Q: How does a small helical binder hold a surface where greasy side chains lie among charged ones? It has to cover the former without leaving the latter buried and unpaired. The target is a TetR/AcrR family transcriptional regulator C-terminal domain-containing protein from Pseudomonadota.

Target sequence: AMNREILRRAHDRRLPLPDESWESFLRENARSFRRALLARRDGARLHAGSEPDPADLEMVEAQLAAVVRLGVPATQAMTLLIALGRYTVGCVLEEQAAPPDAQLRQQALDAAAASRPLLAGAFAHYRKAGPDAMFDVGVDLMLEGARARLAGDAKPPKLLKPAPRR

Starting 63-residue minibinder: LLGAFFAQFHNLAADLAEAGATDDEVDEAVTEHVRSWNPNLSERSVESYIRRGRRLVRELAAQ

Here is the predicted structure of the unmutated complex.
């Protein structure tokens, strides 16, 4: 049982599936990273500041190549992987830093915020969505932004500046 | 860049340490892990990750 679970986790292979979009691939990569960090109590803290060594560049190149093959130029693919990675670590760091009384603290904040119209609505939304959904929202915001930039770059003869509309 | 890869690598080593995995089991698991991310990884790189995996498993087992 343990060996099968260990091997199952070892086979969490992250090559693109046939016909997978780069958004789907990167979303699942970020979710997989988050799951891996959450699997240990201090996973994000232990991971923070880790960077590839020169010996890891063969693996880095392969990861970039996978994203490039899906239609994202290499510079933008690198930027996305860095941004998603930092966002993921930050989200998990905040989740793992929660003290034992975090639920009581949240209840006190909700009560204090009830008379503040903007905060009351925002807190209700945040609590209802939960950390999984809020993580996905941030990932999707970055992917949507990247999609929009690639659409602008793909149109000849437009440059990074949009057509003259100010 | 390699966040998911390294985080998964660390978790794999921790699970192997908790299970009392033999060196052969560590080598097999590490090889499958790195090949799932890069099937064409050079044998030199695979051996480098194997050495890192064995070291990490021993360190975690000592905790």
């Amino acid at each position: 049982a343990m060996n099968r679970e260990i091997l199952r986790r070892a086979h969490d292979r992250r090559l693109p599936l046939p016909d997978e979009s780069w958004e789907s691939f990167l979303r699942e990569n970020a979710r997989s990273f988050r799951r891996a960090l959450l699997a240990r109590r201090d996973g994000a803290r232990l991971h923070a500041g880790s960077e590839p060594d020169p010996a890891d560049l063969e693996m880095v190149e392969a990861q970039l190549a996978a994203v490039v093959r899906l239609g994202v130029p290499a510079t933008q693919a690198m930027t996305l992987l860095i941004a998603l990675g930092r966002y993921t670590v930050g989200c998990v760091l905040e989740e793992q830093a929660a003290p034992p009384d975090a639920q009581l603290r949240q209840q006190a904040l909700d009560a204090a915020a009830a008379s503040r119209p903007l905060l009351a609505g925002a807190f209700a939304h945040y609590r209802k969505a939960g950390p999984d959904a809020m993580f996905d929202v941030g990932v999707d915001l970055m992917l949507e932004g990247a999609r929009a930039r690639l659409a602008g770059d793909a149109k000849p003869p437009k440059l990074l500046k949009p057509a003259p509309r100010r | 860049l390699l966040g998911a890869f390294f985080a998964q690598f660390h978790n794999l080593a921790a699970d192997l340490a908790e299970a009392g995995a033999t060196d052969d089991e560590v080598d097999e698991a590490v090889t499958e892990h790195v090949r799932s991310w890069n099937p064409n990884l050079s044998e030199r790189s695979v051996e480098s990750y194997i050495r890192r995996g064995r070291r990490l498993v021993r360190e975690l087992a000592a905790q």

A: The starting binder lays its N-terminal end and first helix against the target's hydrophobic residues, with polar contacts around them. All structures and binding effects here are computed, so experiments might disagree. Each design alters the template, meaning the best binder so far.

Q: Binder Ala4 rests on target Phe33, and Ala14 grazes target Arg40. With A4Y and A14V, is predicted binding tighter or weaker?

A: Weaker. Tyr4 adds target Gly85 and Val14 meets Arg40, but binder Leu1 loses target Leu81 and Leu2 loses Met59. The added bulk may unseat the N-terminus, though neither substitution is isolated.

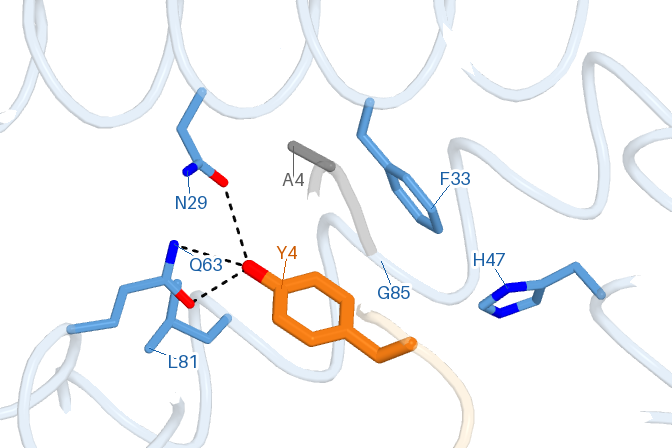
A4Y near target Phe33 and Gly85, with the old binder overlaid on the new pose, the old side chain gray, the new orange and target residues blue. In every panel, a dashed line is a polar contact in that particular model; a bond that most other predictions lack is treated as absent in the text.

Q: Binder Asn11 hydrogen-bonds to the backbone of target Ala36. Does N11R improve predicted binding?

A: No, it worsens. Arg11 lies against target Ala39 without that bond. A short amide probably suits the backbone's position better.

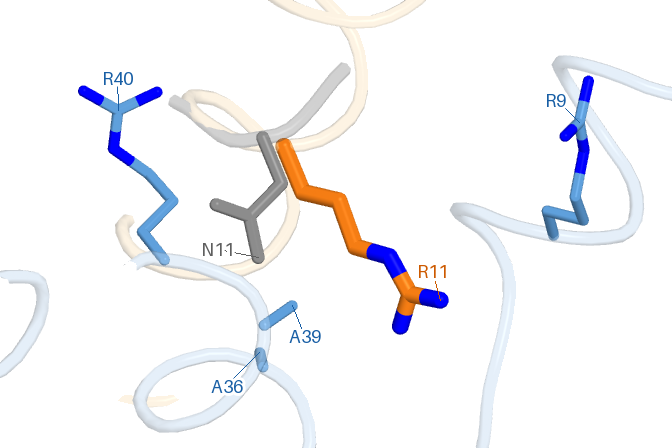
N11R with target Arg9, Ala36, Ala39 and Arg40.

Q: Binder Ala7 nestles among target Phe33, Ala36 and Leu37. Could A7N boost predicted affinity?

A: It likely reduces it. Asn7 hydrogen-bonds to target His47 but leaves Phe33. One bond may not repay putting a polar group in a greasy hollow.

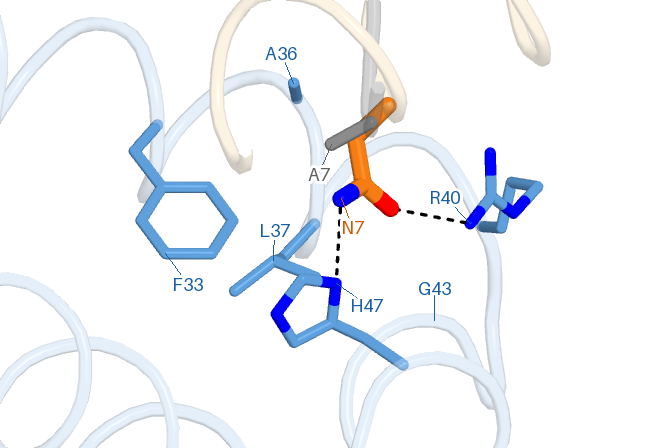
A7N among target Phe33, Ala36, Leu37 and His47.

Q: Binder His10 has no lasting target contact. Is H10Y predicted to bind more or less tightly?

A: More tightly, and it becomes the template. Tyr10 reaches target Leu46, so the larger ring probably covers hydrophobic surface that histidine leaves unused.

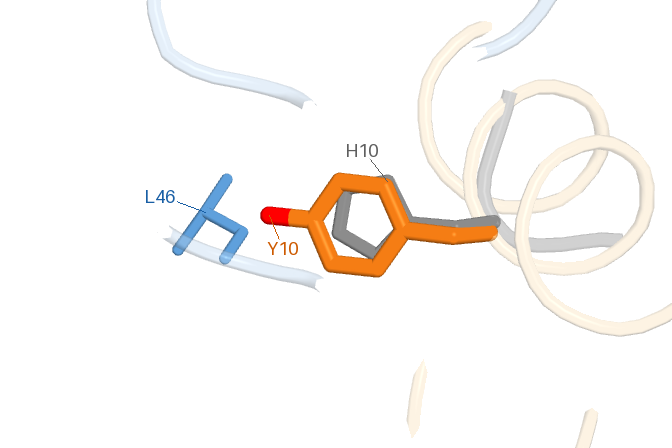
H10Y beside target Leu46.

Q: Binder Leu1 touches target Val60, Met78 and Leu81, while Ala7 occupies its hollow. Do L1V and A7W help predicted binding?

A: No, it falls sharply. Val1 holds no steady contact, Trp7 moves toward target Leu46 and His47, and the binder shifts, pulling Tyr10 off Leu46. Lost reach at one position, crowding at the other, or both could explain it.

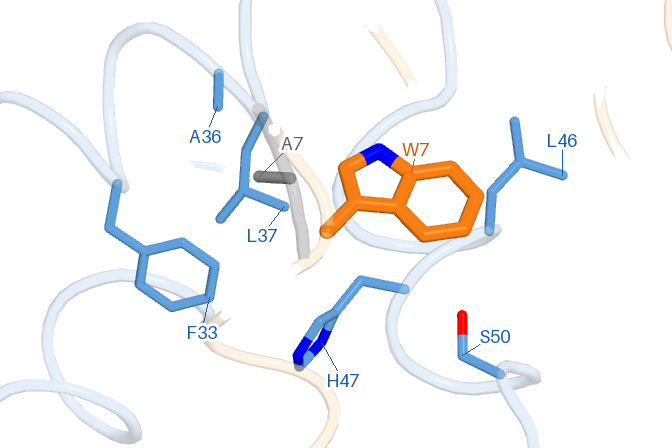
A7W with target Phe33, Leu37, Leu46 and His47.

Q: Binder Val34 only brushes target Met59. Could V34W raise affinity in the model?

A: It likely lowers it greatly. Trp34 does press on Met59, but binder Leu2 loses that residue and Leu1 loses target Met78. The indole seems to disrupt packing that is already useful.

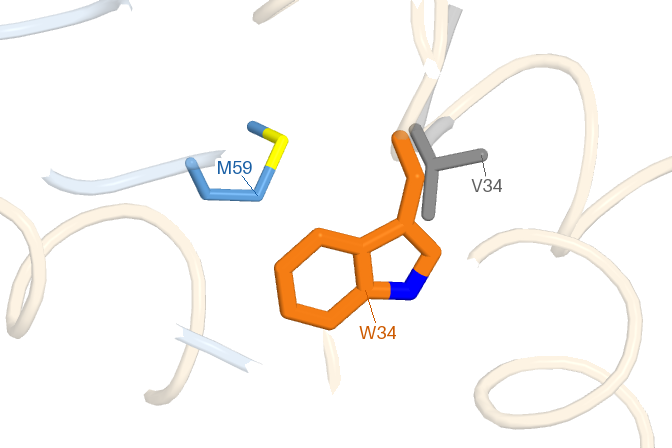
V34W beside target Met59.

Q: Binder Leu41 lies against target Glu58 and Met59, and Arg52 forms a salt bridge with target Asp56. Which way do L41H and R52N move predicted binding?

A: Far down. His41 hardly reaches Glu58, Asn52 bonds to the backbone of target Glu51 instead, and the binder repositions. Giving up hydrophobic cover and a charge pair together is the plausible cost.

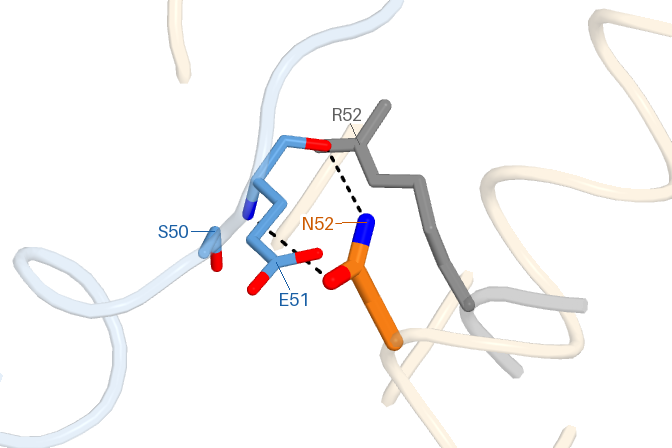
R52N near target Ser50 and Glu51, with the old binder overlaid on the new pose.

Q: Binder Phe6 sits against target Pro52 and Asp56. Does F6K make predicted binding better?

A: No, it stays about level, and the template is kept. Lys6 pairs with Asp56 and bonds to target Glu51's backbone. These polar contacts apparently just offset the lost ring.

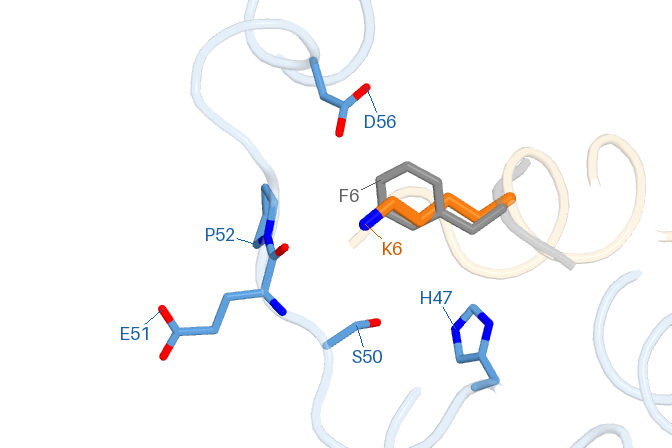
F6K with target Glu51, Pro52 and Asp56.

Q: In the binder's loop, Asn38 touches target Met59 and Ala62, and Pro39 touches target Leu15. Could N38V with P39L boost computed affinity?

A: It likely drops. Both keep their partners, but binder Ser36 loses its hydrogen bond to target Arg14. Asparagine and proline often shape turns, so the loop's geometry may suffer.

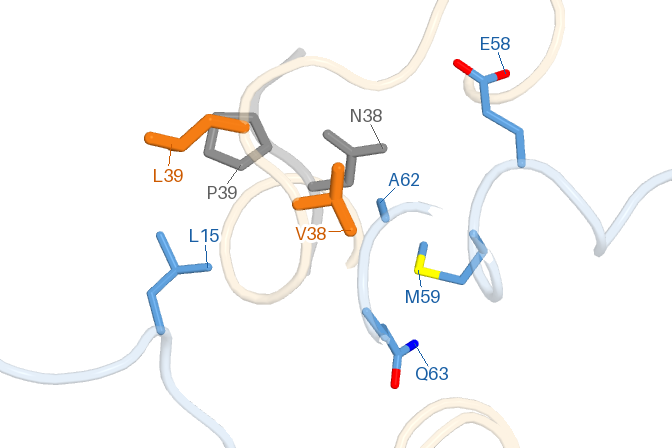
N38V and P39L near target Leu15, Met59 and Ala62.

Q: Binder Asn11 bonds to target Ala36 and leans on Arg40, while Ala19 touches target Met2. Are N11Q and A19P predicted to tighten or loosen binding?

A: To loosen it greatly. Gln11 loses the bond and Pro19 loses Met2. Like arginine, glutamine may be too long here, and proline may also disturb the first helix.

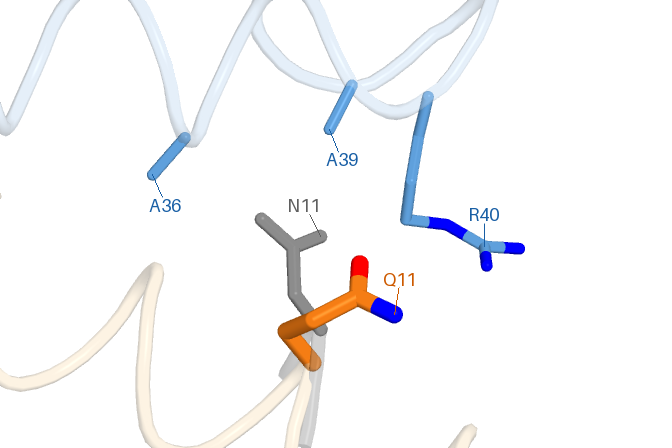
N11Q with target Ala36, Ala39 and Arg40.

Q: Binder Ala14 and Val34 lightly touch target Arg40 and Met59, respectively. Do A14W and V34D improve predicted binding?

A: No, it is far worse. The complex has no reliable predicted arrangement, so contacts cannot explain the result. A charge at hydrophobic position 34 could destabilize the binder, but that is conjecture.

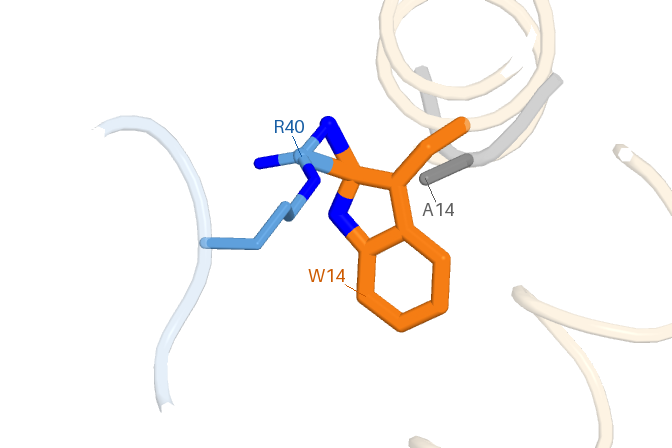
A14W with target Arg40.

Q: Binder His33 skims target Arg14, and Val34 skims Met59. Could H33R with V34I increase predicted affinity?

A: It likely cuts it severely. Arg33 bonds to the backbone of target Leu7 and His11, Ile34 has no stable contact, and the binder shifts, losing its Leu1 contact with Met78. Every design replacing Val34 fares much worse, hinting at a tight fit, though only V34W tests that position alone.

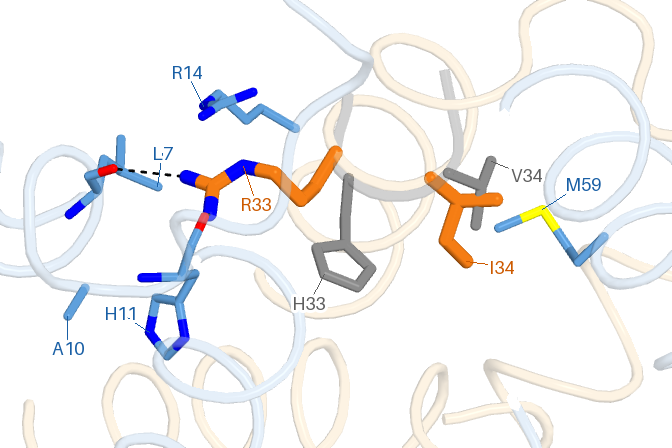
H33R and V34I with target Leu7, His11, Arg14 and Met59.

Q: Binder Phe6 touches target Pro52 and Asp56, and Ser36 hydrogen-bonds to target Arg14. With F6Y and S36R, is modelled binding stronger or weaker?

A: Weaker. Tyr6 bonds to Asp56, but Arg36 trades serine's bond for a positive charge beside Arg14. Repulsion is a reasonable suspect, although the substitutions come together.

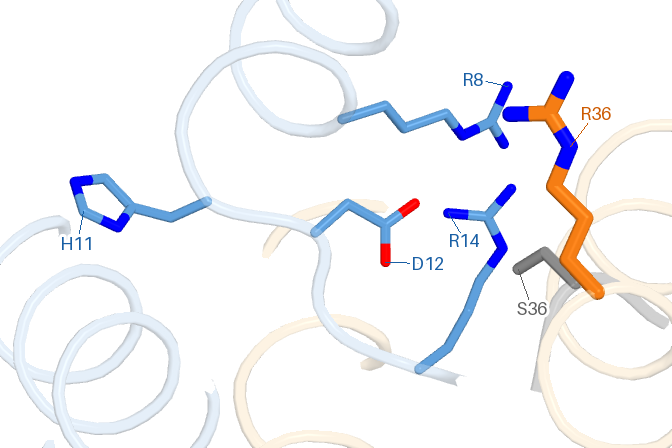
S36R near target Arg8, His11, Asp12 and Arg14.

Q: Binder Ala4 contacts target Phe33, and Phe6 contacts Pro52 and Asp56. Do A4P and F6N make predicted binding better?

A: Yes, it rises, and both join Tyr10 in the template. Pro4 keeps Phe33, while Asn6 only grazes target His47 and Ser50. Binder Tyr10 gains His47, and Leu2 gains Asp56. Proline may steady the helix's start, and the smaller Asn6 may let neighbors settle, but neither earns the credit alone.

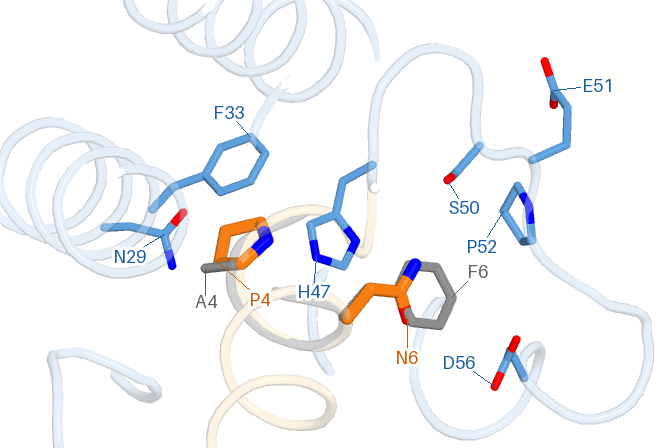
A4P and F6N with target Phe33, His47, Ser50 and Asp56.

Q: Binder Arg52 pairs with target Asp56. Could R52H boost predicted affinity?

A: It likely reduces it. His52 finds no steady partner. Shorter and mostly uncharged, histidine seems unable to replace the salt bridge, which R52N also removes.

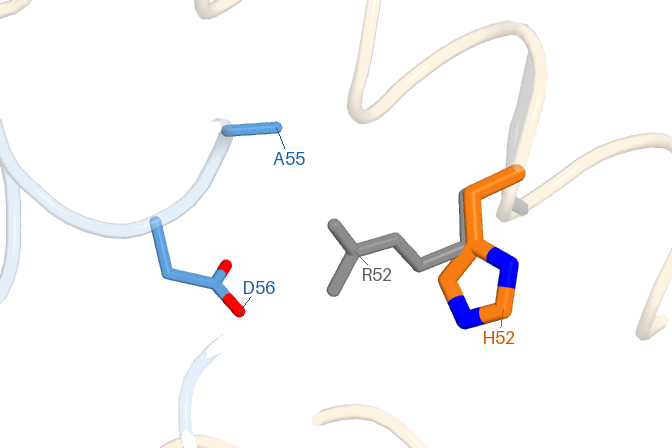
R52H near target Ala55 and Asp56.

Q: Binder Glu32 has no consistent contact, and Pro39 rests on target Leu15. How do E32Q and P39L affect predicted binding?

A: They weaken it greatly. Gln32 stays unengaged, while Leu39 spreads onto target Arg14, Met59 and Ala62. However, binder Ser36 loses its Arg14 bond, Trp37 loses Gln63 and Tyr10 loses His47. Both designs with P39L break that Ser36 bond, suggesting that proline organizes this region.

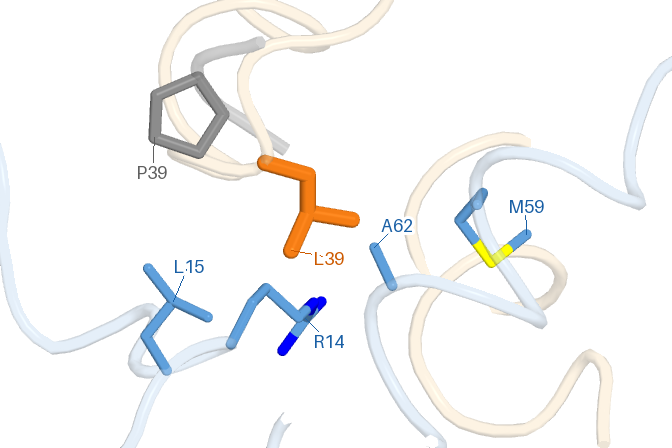
P39L among target Arg14, Leu15, Met59 and Ala62.

Q: Binder Glu25 makes no lasting contact, and Ser45 hydrogen-bonds to target Glu58. Do E25Y and S45Y help predicted binding?

A: No, it is much worse. Tyr25 reaches target Asn3 and Leu7, and Tyr45 lies on Ala55 and Glu58 without the bond. The binder shifts, and its Leu1 and Leu2 lose partners. Either ring may pry it out of position.

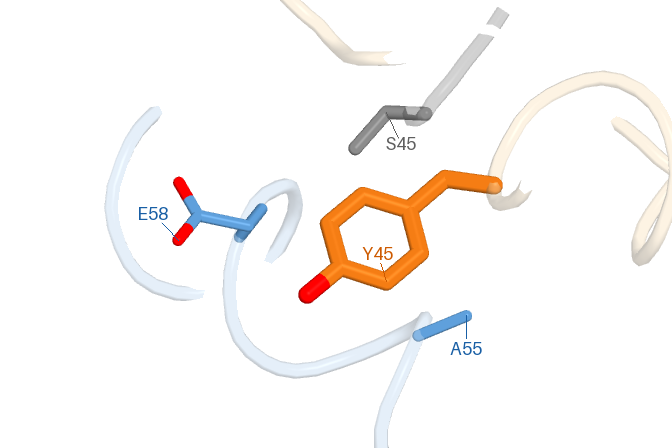
S45Y beside target Ala55 and Glu58.

Q: In this template, binder Gln8 hydrogen-bonds to target Arg14. Could Q8T raise computed affinity?

A: It likely lowers it. Thr8 merely brushes target Ala36 and is probably too short to reach Arg14.

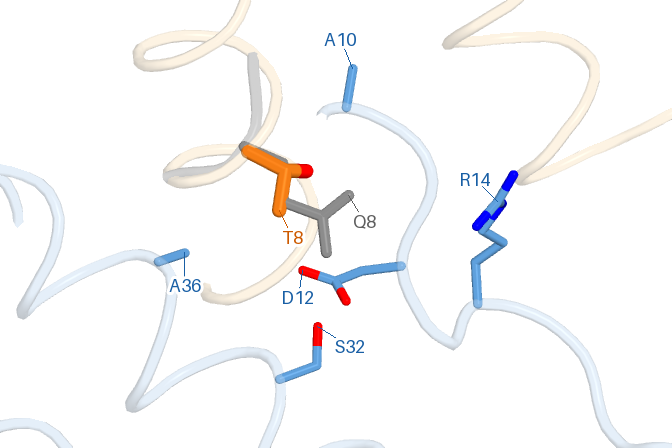
Q8T with target Arg14, Ser32 and Ala36.

Q: Binder Ala14 makes slight contact with target Arg40. Is A14Q predicted to bind more or less tightly?

A: Less tightly. Gln14 lies against Arg40 and binder Ala7 gains Leu37, but Tyr10 loses His47. The contacts give no clear cause, though all designs enlarging Ala14 fare worse, so small may suit this spot.

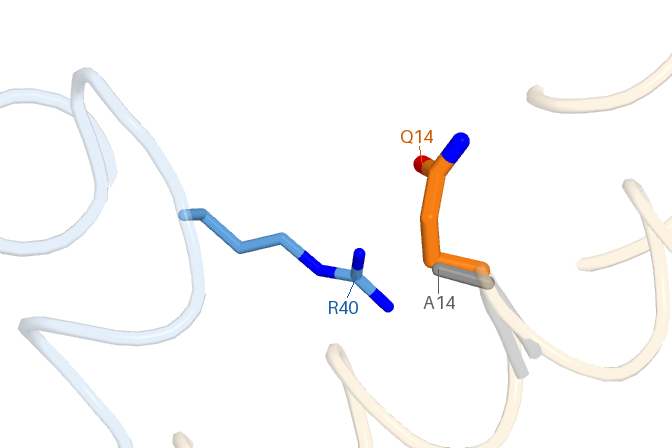
A14Q beside target Arg40.

Q: Which design is best overall?

A: The one carrying H10Y, A4P and F6N. Its modelled interface is confident, and it is predicted to bind far better than the start.

Its sequence: LLGPFNAQFYNLAADLAEAGATDDEVDEAVTEHVRSWNPNLSERSVESYIRRGRRLVRELAAQ

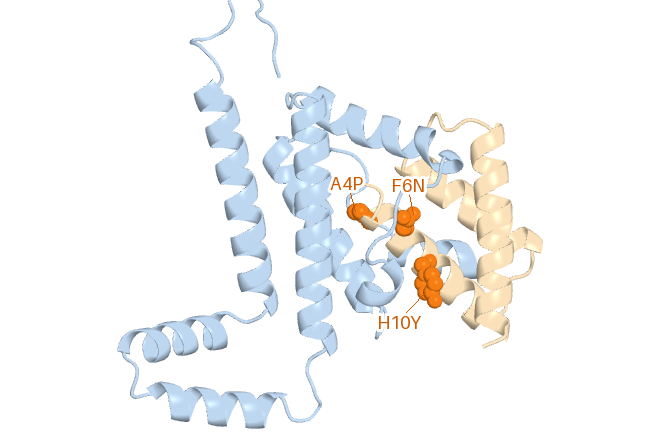
The final complex, with the target pale blue, the binder pale orange and side chains that differ from the start as orange spheres.

Q: What does this target want from a binder?

A: The predictions favor a closely fitted hydrophobic center. Binder Leu1 covers target Val60, Met78, Leu81 and Ile82, while Leu2, Phe5, Trp37 and Leu41 gather around target Met59. Compact Pro4 and Ala7 face target Phe33, and aromatic Tyr10 reaches Leu46 and His47. Position 6 appears not to need a ring.

Around that center, they favor polar side chains of matching length and charge. Binder Asn11 bonds to target Ala36's backbone, Gln8 and Ser36 to Arg14, and Ser42 and Ser45 to Glu58. Binder Asp15 pairs with target Arg40, and Arg52 with Asp56.

They weigh against enlarging binder Ala7, Ala14 or Val34, replacing Pro39, or putting positive charge beside target Arg14. Extra contacts tend not to pay in these models when they cost an existing polar bond or unseat the N-terminal leucines.